User: Which surface of this DUF503 domain-containing protein does the antibody Fv cover?

Target: MVVGVLILELYIPDSGSLKGKRKEIKSIKDRLRSNFNVSVSEVDNQELWQRSSIGVAVAGSDVSQVKETIDKIESFVERNWAHLLLETRRELMNLGV

Starting Fv: VH: QVQLVQSGAEVKKPGASVKVSCKASGYGSTVNSLNWVRQAPGQGLEWMGWIMLNSNIADYAQKVQGRVTMTADTSTSTAYMDLRSLRSDDTAVYYCARRNRGLPTQLGLVWGQGTTVTVSS VL: DIVMTQTPLSLSVTPGQPASISCKSSQSLLISEGFSLLYWYLQKPGQPPQLLIYEASNRFSGVPDRFSGSGSGTDFTLKISRVEAEDVGIYYCMQFLQLPLTFGQGTKVEIK

Modelled complex:
Amino acid sequence: MVVGVLILELYIPDSGSLKGKRKEIKSIKDRLRSNFNVSVSEVDNQELWQRSSIGVAVAGSDVSQVKETIDKIESFVERNWAHLLLETRRELMNLGV
Amino acid sequence: QVQLVQSGAEVKKPGASVKVSCKASGYGSTVNSLNWVRQAPGQGLEWMGWIMLNSNIADYAQKVQGRVTMTADTSTSTAYMDLRSLRSDDTAVYYCARRNRGLPTQLGLVWGQGTTVTVSS
Amino acid sequence: DIVMTQTPLSLSVTPGQPASISCKSSQSLLISEGFSLLYWYLQKPGQPPQLLIYEASNRFSGVPDRFSGSGSGTDFTLKISRVEAEDVGIYYCMQFLQLPLTFGQGTKVEIK
């Protein structure tokens, strides 16, 4: 079993309100879940002003399949939310089964 | 800041192909995606497509679909735009441009210097 | 696709006089309150486009204060309070909200 994780680091501009930030994050999570077979959560241990981290997890049978899915997810995020996106990070783990 | 440096000018005959390169230099060879935009003489800016550099996933404008291939080599931080079956109306300046990632996206695009492609008999 | 419409397409200006360029988008460019992803570029002959105004109204570093941007949502304006010889070129608005990136047709500014 292979597990891939994609971390999205987002910046919400100064013109955003807290209510607007929550709406934007919810929309991103909802659209990721609706377009991909993934688990999505906020990765919150940061108290940085106007920042959020979103984690996306993918499971699959082989590294190539999981990598392809992560590539498609990153492309989808870049297409729709590049104006918020500070950084992406990924890791693929082969769990040997 | 990342700078985008493009290959030199090209003169081609109709029916030939051209491959324009765009190298990211300076800090941040981790460029995520790249747009290609062209401008015919006396005309406006026309988006041709974009590519995700790590995955080589690309989308192309309808007008050039089937004639263009965009690729990237992350080991050299270089992207390529290959335009085939050239016509005289492909004569243009070709730009690469990227979204400014790693900073707030407020500043828009970073542009390469442009590559002039002339298609003539 | 988001259609960007500029007016006028050509502008001939006496040096020292003001100029105004309109840009309209087919969809709102506003994300979160007060934040429109609309950009103004000047392209001088033989050069790539250079940024003048980002996010509708913010002047990019080094851009003279005679340039100003205004508007929100779908309607935007670039103003030059006193046109100078170095301001000659083609002005473009661009939306950065979604792919494909789209541009206005351009406004050629000349000195008469």
């Amino acid at each position: 079993m292979v597990v891939g994780v994609l971390i999205l680091e987002l910046y919400i501009p100064d013109s955003g309100s807290l209510k607007g930030k929550r709406k934007e994050i919810k929309s991103i999570k909802d659209r990721l879940r609706s377009n991909f077979n993934v688990s999505v959560s906020e990765v919150d241990n940061q108290e940085l002003w106007q920042r959020s981290s979103i984690g996306v997890a993918v499971a699959g049978s082989d590294v190539s399949q999981v990598k392809e899915t992560i590539d498609k997810i990153e492309s989808f995020v870049e297409r729709n939310w590049a104006h918020l996106l500070l950084e992406t990070r990924r890791e693929l783990m082969n769990l040997g089964v | 800041q990342v700078q985008l440096v493009q290959s030199g000018a090209e003169v081609k005959k109709p029916g030939a192909s051209v491959k324009v390169s765009c190298k990211a230099s300076g800090y941040g060879s981790t460029v995520n995606s790249l747009n290609w935009v062209r401008q015919a003489p006396g005309q406006g800016l026309e988006w041709m497509g974009w590519i995700m550099l790590n995955s080589n996933i690309a989308d192309y404008a309808q007008k050039v679909q089937g004639r263009v291939t965009m690729t990237a080599d992350t080991s050299t931080s270089t992207a390529y735009m290959d335009l085939r079956s050239l016509r005289s109306d492909d004569t243009a300046v070709y730009y690469c441009a990227r979204r400014n990632r790693g900073l707030p996206t407020q500043l828009g695009l970073v542009w390469g210097q442009g590559t002039t492609v002339t298609v003539s008999s | 696709d988001i259609v960007m419409t500029q007016t006028p397409l050509s502008l001939s200006v006496t040096p020292g006089q003001p100029a105004s360029i309109s840009c309209k988008s087919s969809q709102s460019l506003l994300i979160s309150e007060g934040f429109s992803l609309l950009y103004w570029y000047l392209q001088k002959p033989g050069q790539p486009p250079q940024l003048l105004i980002y996010e509708a109204s913010n002047r990019f570093s080094g851009v003279p204060d005679r340039f100003s941007g205004s508007g929100s949502g779908t309607d935007f304006t670039l103003k030059i309070s006193r046109v100078e010889a170095e301001d000659v070129g083609i002005y473009y608005c661009m939306q950065f909200l979604q792919l494909p990136l789209t541009f206005g047709q351009g406004t050629k500014v000349e000195i008469k």

Model: Mainly a helical stretch from Asp71 to His83, plus a patch around Tyr11 and Pro13. Binder residues carry VH or VL, numbered sequentially along each chain; unprefixed residues are the target's. All structures and binding effects here are computed, with nothing measured. Each candidate is compared with the template, the best design so far.

User: Is VH S33H/I57N an upgrade?

Model: No, a predicted downgrade. In the template, VH Ser33 in CDR-H1 hydrogen-bonds to Glu78, and VH Ile57 in CDR-H2 rests against Asp71, Lys72 and Ser75. The candidate cannot be placed reliably, and neither substitution can be blamed alone.

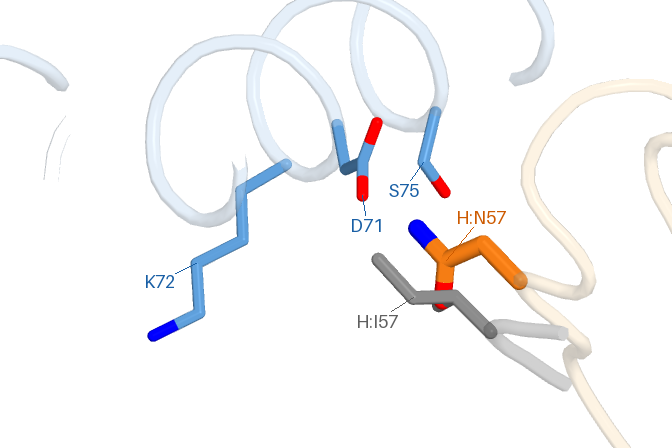
VH I57N is overlaid on the template's pose near Asp71, Lys72 and Ser75, with the old side chain gray, the new orange and target residues blue. Each close-up shows one of several predicted models, with close polar atoms joined by dashes; the text goes by what most predictions agree on, which may be fewer bonds.

User: Is binding gained or reduced with VH S55Y?

Model: Reduced, in the prediction. VH Ser55 in CDR-H2 sits against Asp71. A tyrosine ring may be too bulky there, though no dependable pose confirms that.

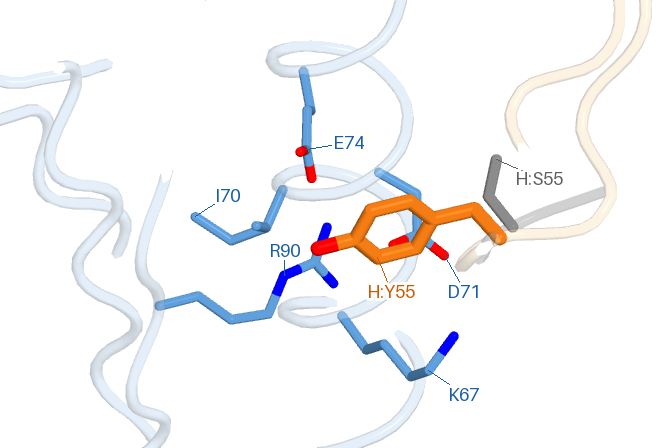
VH S55Y is overlaid on the template's pose near Lys67, Asp71 and Glu74.

User: Does VH S33N make a better binder than the template?

Model: No, it is predicted to be poorer. Its placement is uncertain, but asparagine, although polar, may be too long to reproduce serine's hydrogen bond to Glu78.

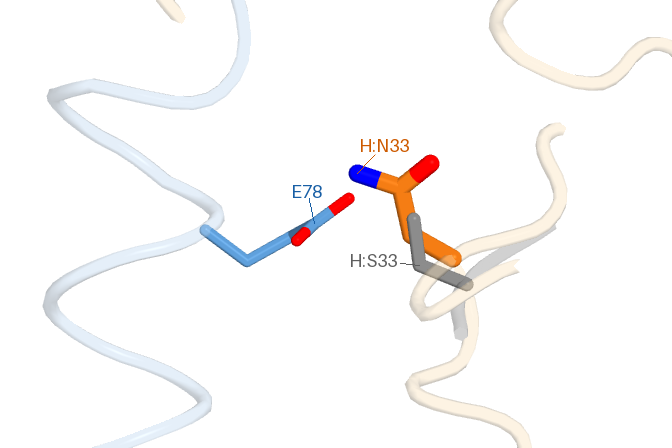
VH S33N is overlaid on the template's pose beside Glu78.

User: Is VH I57V favourable or unfavourable for binding?

Model: Unfavourable, as modelled. Valine is one carbon smaller and may cover Asp71, Lys72 and Ser75 less well, but its contacts are unresolved.

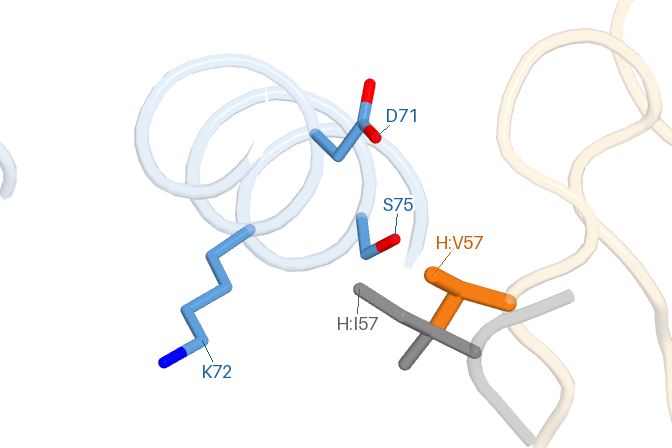
VH I57V is shown with Asp71, Lys72 and Ser75.

User: Is VH I57H an upgrade?

Model: No, a computed downgrade, again without a trustworthy pose. A flat, polar ring may fit poorly where isoleucine meets the helix at Asp71, Lys72 and Ser75. The starting design remains the template.

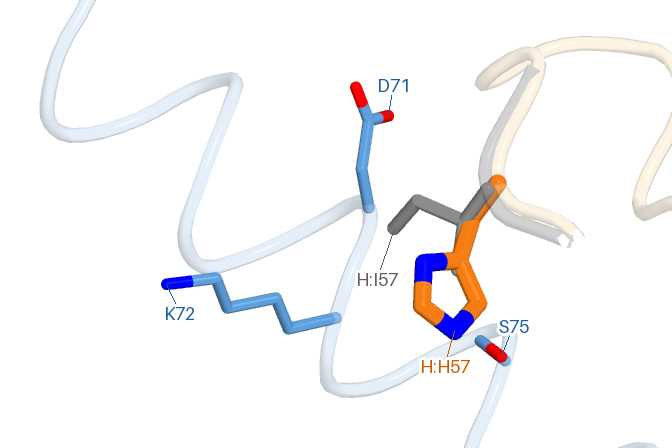
VH I57H is overlaid on the template's pose near Asp71, Lys72 and Ser75.

User: Is binding gained or reduced with VH I57D/VL L37M?

Model: Gained, by prediction, and this becomes the template. VH Asp57 replaces nonpolar packing with a hydrogen bond to Ser75 and a salt bridge to Arg79, while VL Met37 in CDR-L1 lies against His83 as leucine does. The pose shifts: VH Asn32 bonds to Glu74, VH Thr105 meets Tyr11 and VL Ile31 meets Pro13, while VL Glu33 loses its backbone bond to Ser15. Charge pairing is a plausible explanation, but neither substitution is tested alone.

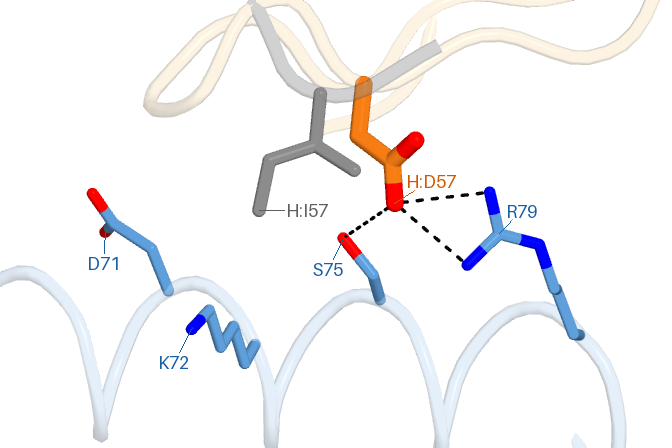
VH I57D is shown with Asp71, Lys72, Ser75 and Arg79.

User: Is the VH W50Y/D57N version a better binder?

Model: No, it is expected to be poorer. VH Trp50 in CDR-H2 spans Glu78 and Arg79, whereas the smaller tyrosine reaches only Glu78. Neutral VH Asn57 gives up the salt bridge and hydrogen bond, merely grazing the helix. VH Gln106 gains contact with His83, but the VH Asn32 and VH Thr105 contacts go. Both substitutions may loosen the hold on Arg79.

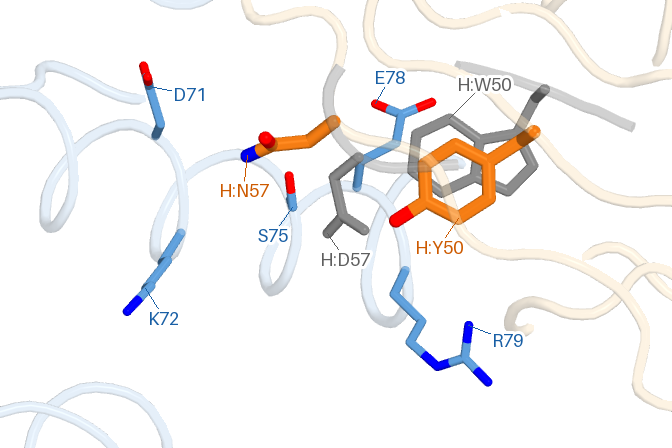
VH W50Y/D57N is shown with Ser75, Glu78 and Arg79.

User: State whether VH N54Y/R101H is favourable or unfavourable.

Model: Strongly unfavourable, as computed. In the template, VH Asn54 in CDR-H2 hydrogen-bonds to Glu74, and VH Arg101 in CDR-H3 forms a salt bridge with Glu87. No reliable pose emerges, but bulky tyrosine and shorter, mostly neutral histidine may serve these acidic partners badly.

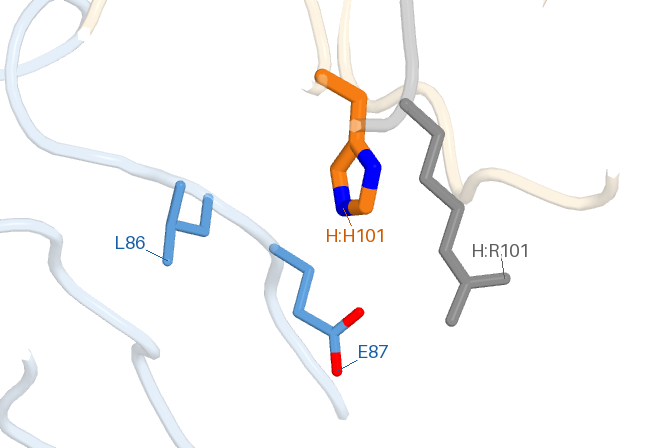
VH R101H is shown with Leu86 and Glu87.

User: Is VL S32T an upgrade?

Model: No, more of a predicted sidegrade, so the template stays. VL Ser32 in CDR-L1 hydrogen-bonds to the Pro13 backbone, while threonine leans on that residue instead. VH Arg99 also loses its bond to the Ala82 backbone. The new packing may offset these losses.

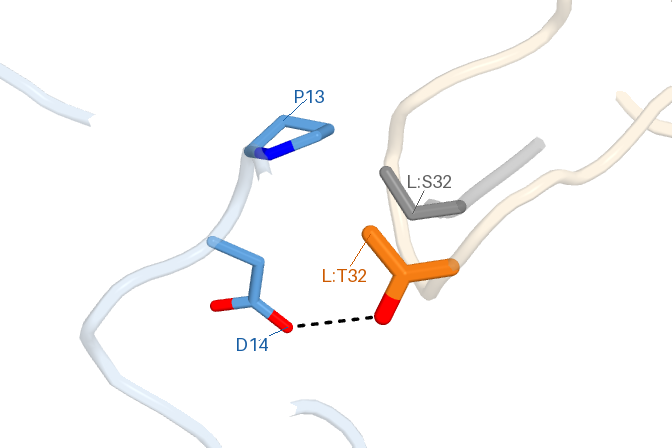
VL S32T is shown with Pro13 and Asp14.

User: Is binding gained or reduced with VH L107R?

Model: Reduced, according to the prediction. VH Leu107 in CDR-H3 has no lasting target contact; arginine hydrogen-bonds to the His83 backbone, and the pose moves. VH Arg101 replaces VH Arg99 as the salt-bridge partner of Glu78, and the VH Asn32 and VH Thr105 contacts disappear. VL Ser32 bonds to Glu24, but VL Glu33 also ends up near that like charge. Repulsion and lost contacts may outweigh the new bonds.

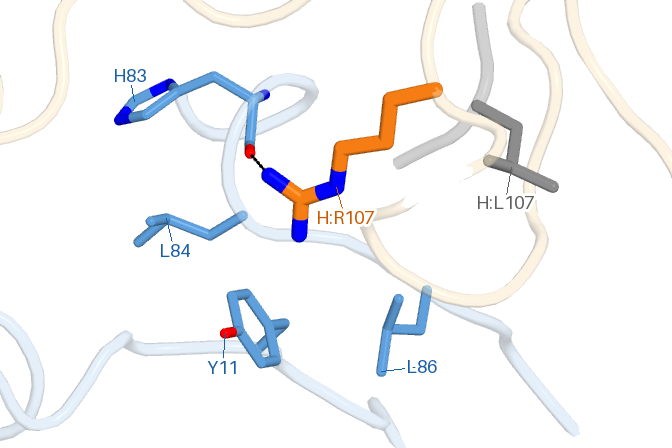
VH L107R is shown with Tyr11, His83, Leu84 and Leu86.

User: Does VL F96I make a better binder?

Model: Yes, it is predicted to bind better, and it becomes the template. Both side chains at this CDR-L3 position only brush His83, so direct contact does not explain it. Elsewhere, VH Arg101 gains a salt bridge to Glu78 and hydrogen bonds to the Ala82 and Leu85 backbones, while VH Arg99 loses its bonds to Glu78 and Ala82, and VH Asn32 its bond to Glu74. The smaller side chain may let CDR-H3 settle differently.

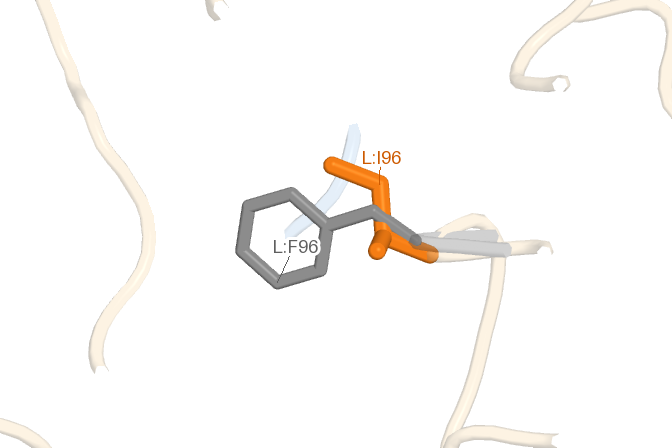
VL F96I is shown with no target residue close enough to draw.

User: Is VH V31L/M52Y favourable or unfavourable?

Model: Very unfavourable, as modelled. Neither valine nor leucine at VH position 31 in CDR-H1 steadily engages the target. VH Met52 in CDR-H2 lies across Glu74, Ser75 and Glu78; tyrosine hydrogen-bonds to Glu74 but leaves Glu78. VH Asn54 loses Glu74, VH Arg101 loses Leu86, and VH Gln106 loses the Leu85 backbone. Flexible methionine may follow the helix better than a rigid ring, though the two substitutions are not separated.

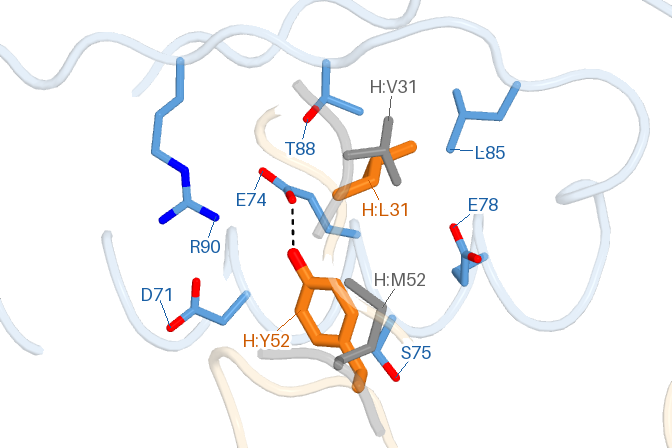
VH V31L/M52Y is shown with Glu74, Ser75, Glu78 and Leu85.

User: Is VH T105H an upgrade?

Model: No, a computed sidegrade, and it is not kept. VH Thr105 in CDR-H3 rests on Tyr11, which histidine hardly reaches. Neighbouring VH Pro104 takes over that contact, perhaps compensating, while VL Glu33 loses a hydrogen bond to Ser15.

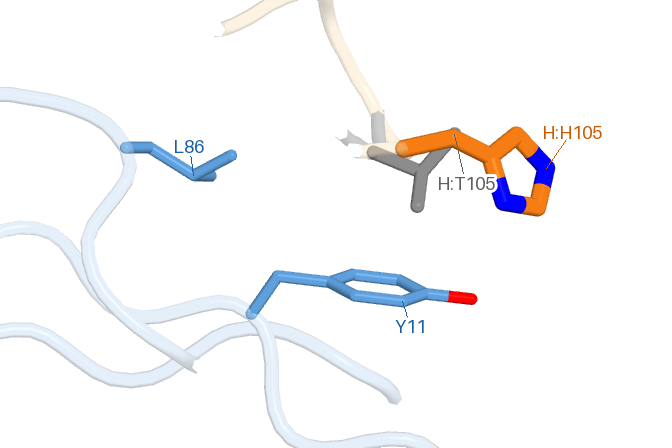
VH T105H is shown with Tyr11 and Leu86.

User: Is binding gained or reduced with VL E33H?

Model: Neither; predicted binding is about unchanged, and the template stands. VL Glu33 in CDR-L1 hydrogen-bonds to Ser15, whereas histidine sits against Ile12 and Pro13. VL Ile31 leaves Pro13, VL Ser32 switches from Pro13 to Glu24, VH Asn32 bonds to Thr88, and VH Pro104 meets Tyr11. These exchanges seem to cancel.

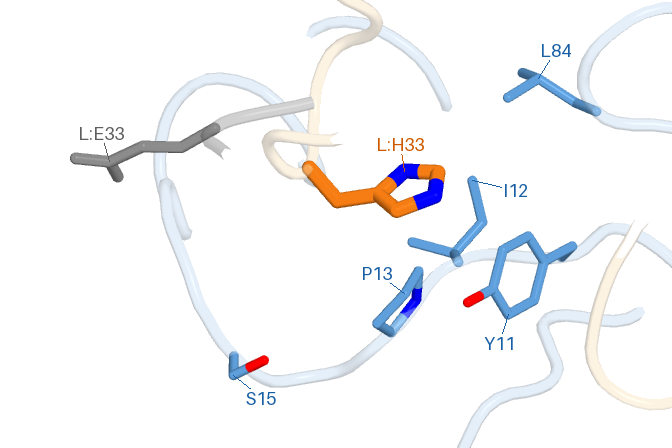
VL E33H is shown near Ile12, Pro13 and Ser15, with the template overlaid on the new pose.

User: Is the VH W50E/S55Y version a better binder?

Model: No, it is predicted to be far poorer, and its position on the target is uncertain. Glutamate removes the ring covering Glu78 and Arg79, and could repel Glu78. VH S55Y, beside Asp71, is already unfavourable alone in the starting design, so both may contribute.

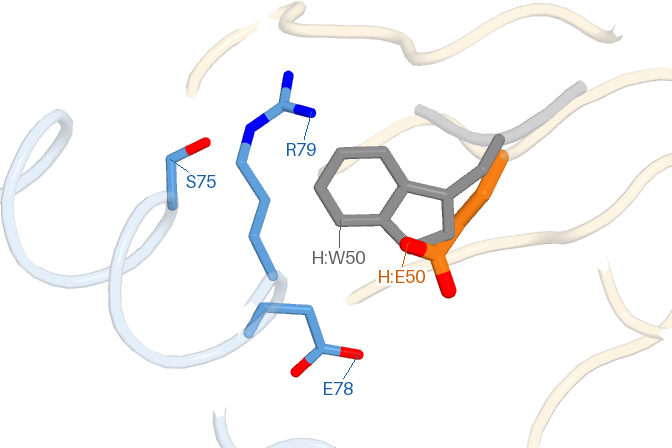
VH W50E is overlaid on the template's pose near Ser75, Glu78 and Arg79.

User: State whether VL L99Y is favourable or unfavourable.

Model: Favourable in the prediction, and it is carried forward. VL Leu99 in CDR-L3 makes no consistent target contact in the template. Tyrosine reaches Glu78 and Ala82 and hydrogen-bonds to Glu78, so its length and hydroxyl probably suit this spot. VH Arg99 regains the Ala82 backbone, and VL Glu55 bonds to Tyr11. In exchange, VH Asn54 loses Glu74, VH Leu103 loses Leu86, and VL Ile31 loses His83.

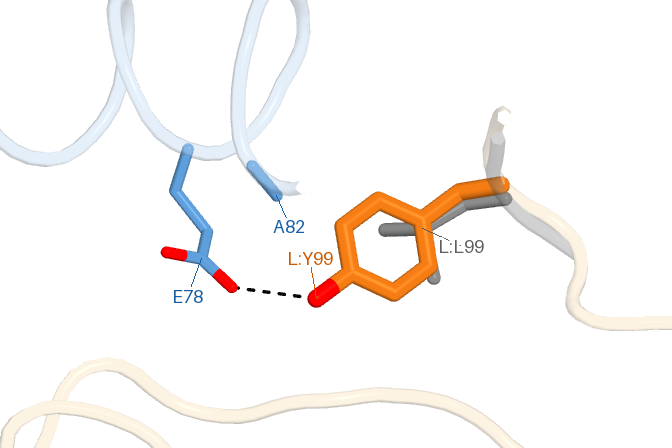
VL L99Y is shown with Glu78 and Ala82.

User: Which design is best overall?

Model: The one carrying VH I57D and VL L37M/F96I/L99Y. It is predicted to bind far better than the start, with a confidently modelled interface.

Final Fv: VH: QVQLVQSGAEVKKPGASVKVSCKASGYGSTVNSLNWVRQAPGQGLEWMGWIMLNSNDADYAQKVQGRVTMTADTSTSTAYMDLRSLRSDDTAVYYCARRNRGLPTQLGLVWGQGTTVTVSS VL: DIVMTQTPLSLSVTPGQPASISCKSSQSLLISEGFSMLYWYLQKPGQPPQLLIYEASNRFSGVPDRFSGSGSGTDFTLKISRVEAEDVGIYYCMQILQYPLTFGQGTKVEIK

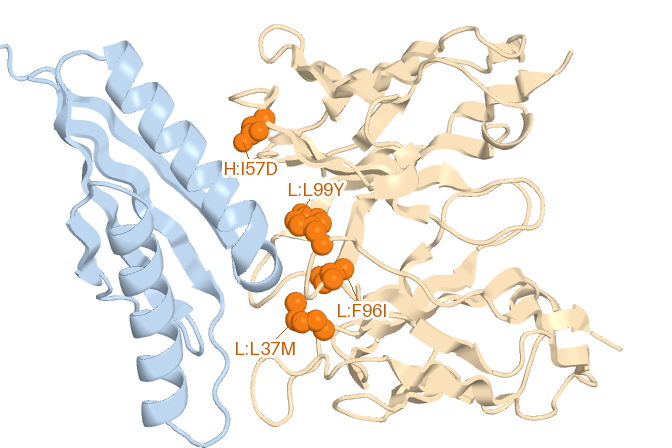
The final complex shows the target pale blue, the binder pale orange and the side chains that differ from the start as orange spheres.

User: What does this target want from a binder?

Model: The predictions favour surrounding Glu78 with hydrogen-bond donors and positive charge: small VH Ser33, longer VL Tyr99, VH Arg99 and VH Arg101. Neighbouring Arg79 takes the opposite charge, from VH Asp57 and VH Asp59. Broad VH Trp50 and flexible VH Met52 cover the helix, while CDR-H3 bonds to the backbone at Ala82, His83 and Leu85, perhaps helped indirectly by VL Ile96. The edge around Tyr11 and Pro13 tolerates more variation.

They argue against enlarging VH Ser33 or VH Ser55, placing valine or histidine at VH position 57, or putting arginine at VH position 107. Less directly, paired substitutions caution against replacing VH Trp50, VH Met52 or VH Arg101. An added hydrogen bond need not improve predicted binding when established contacts are lost with it.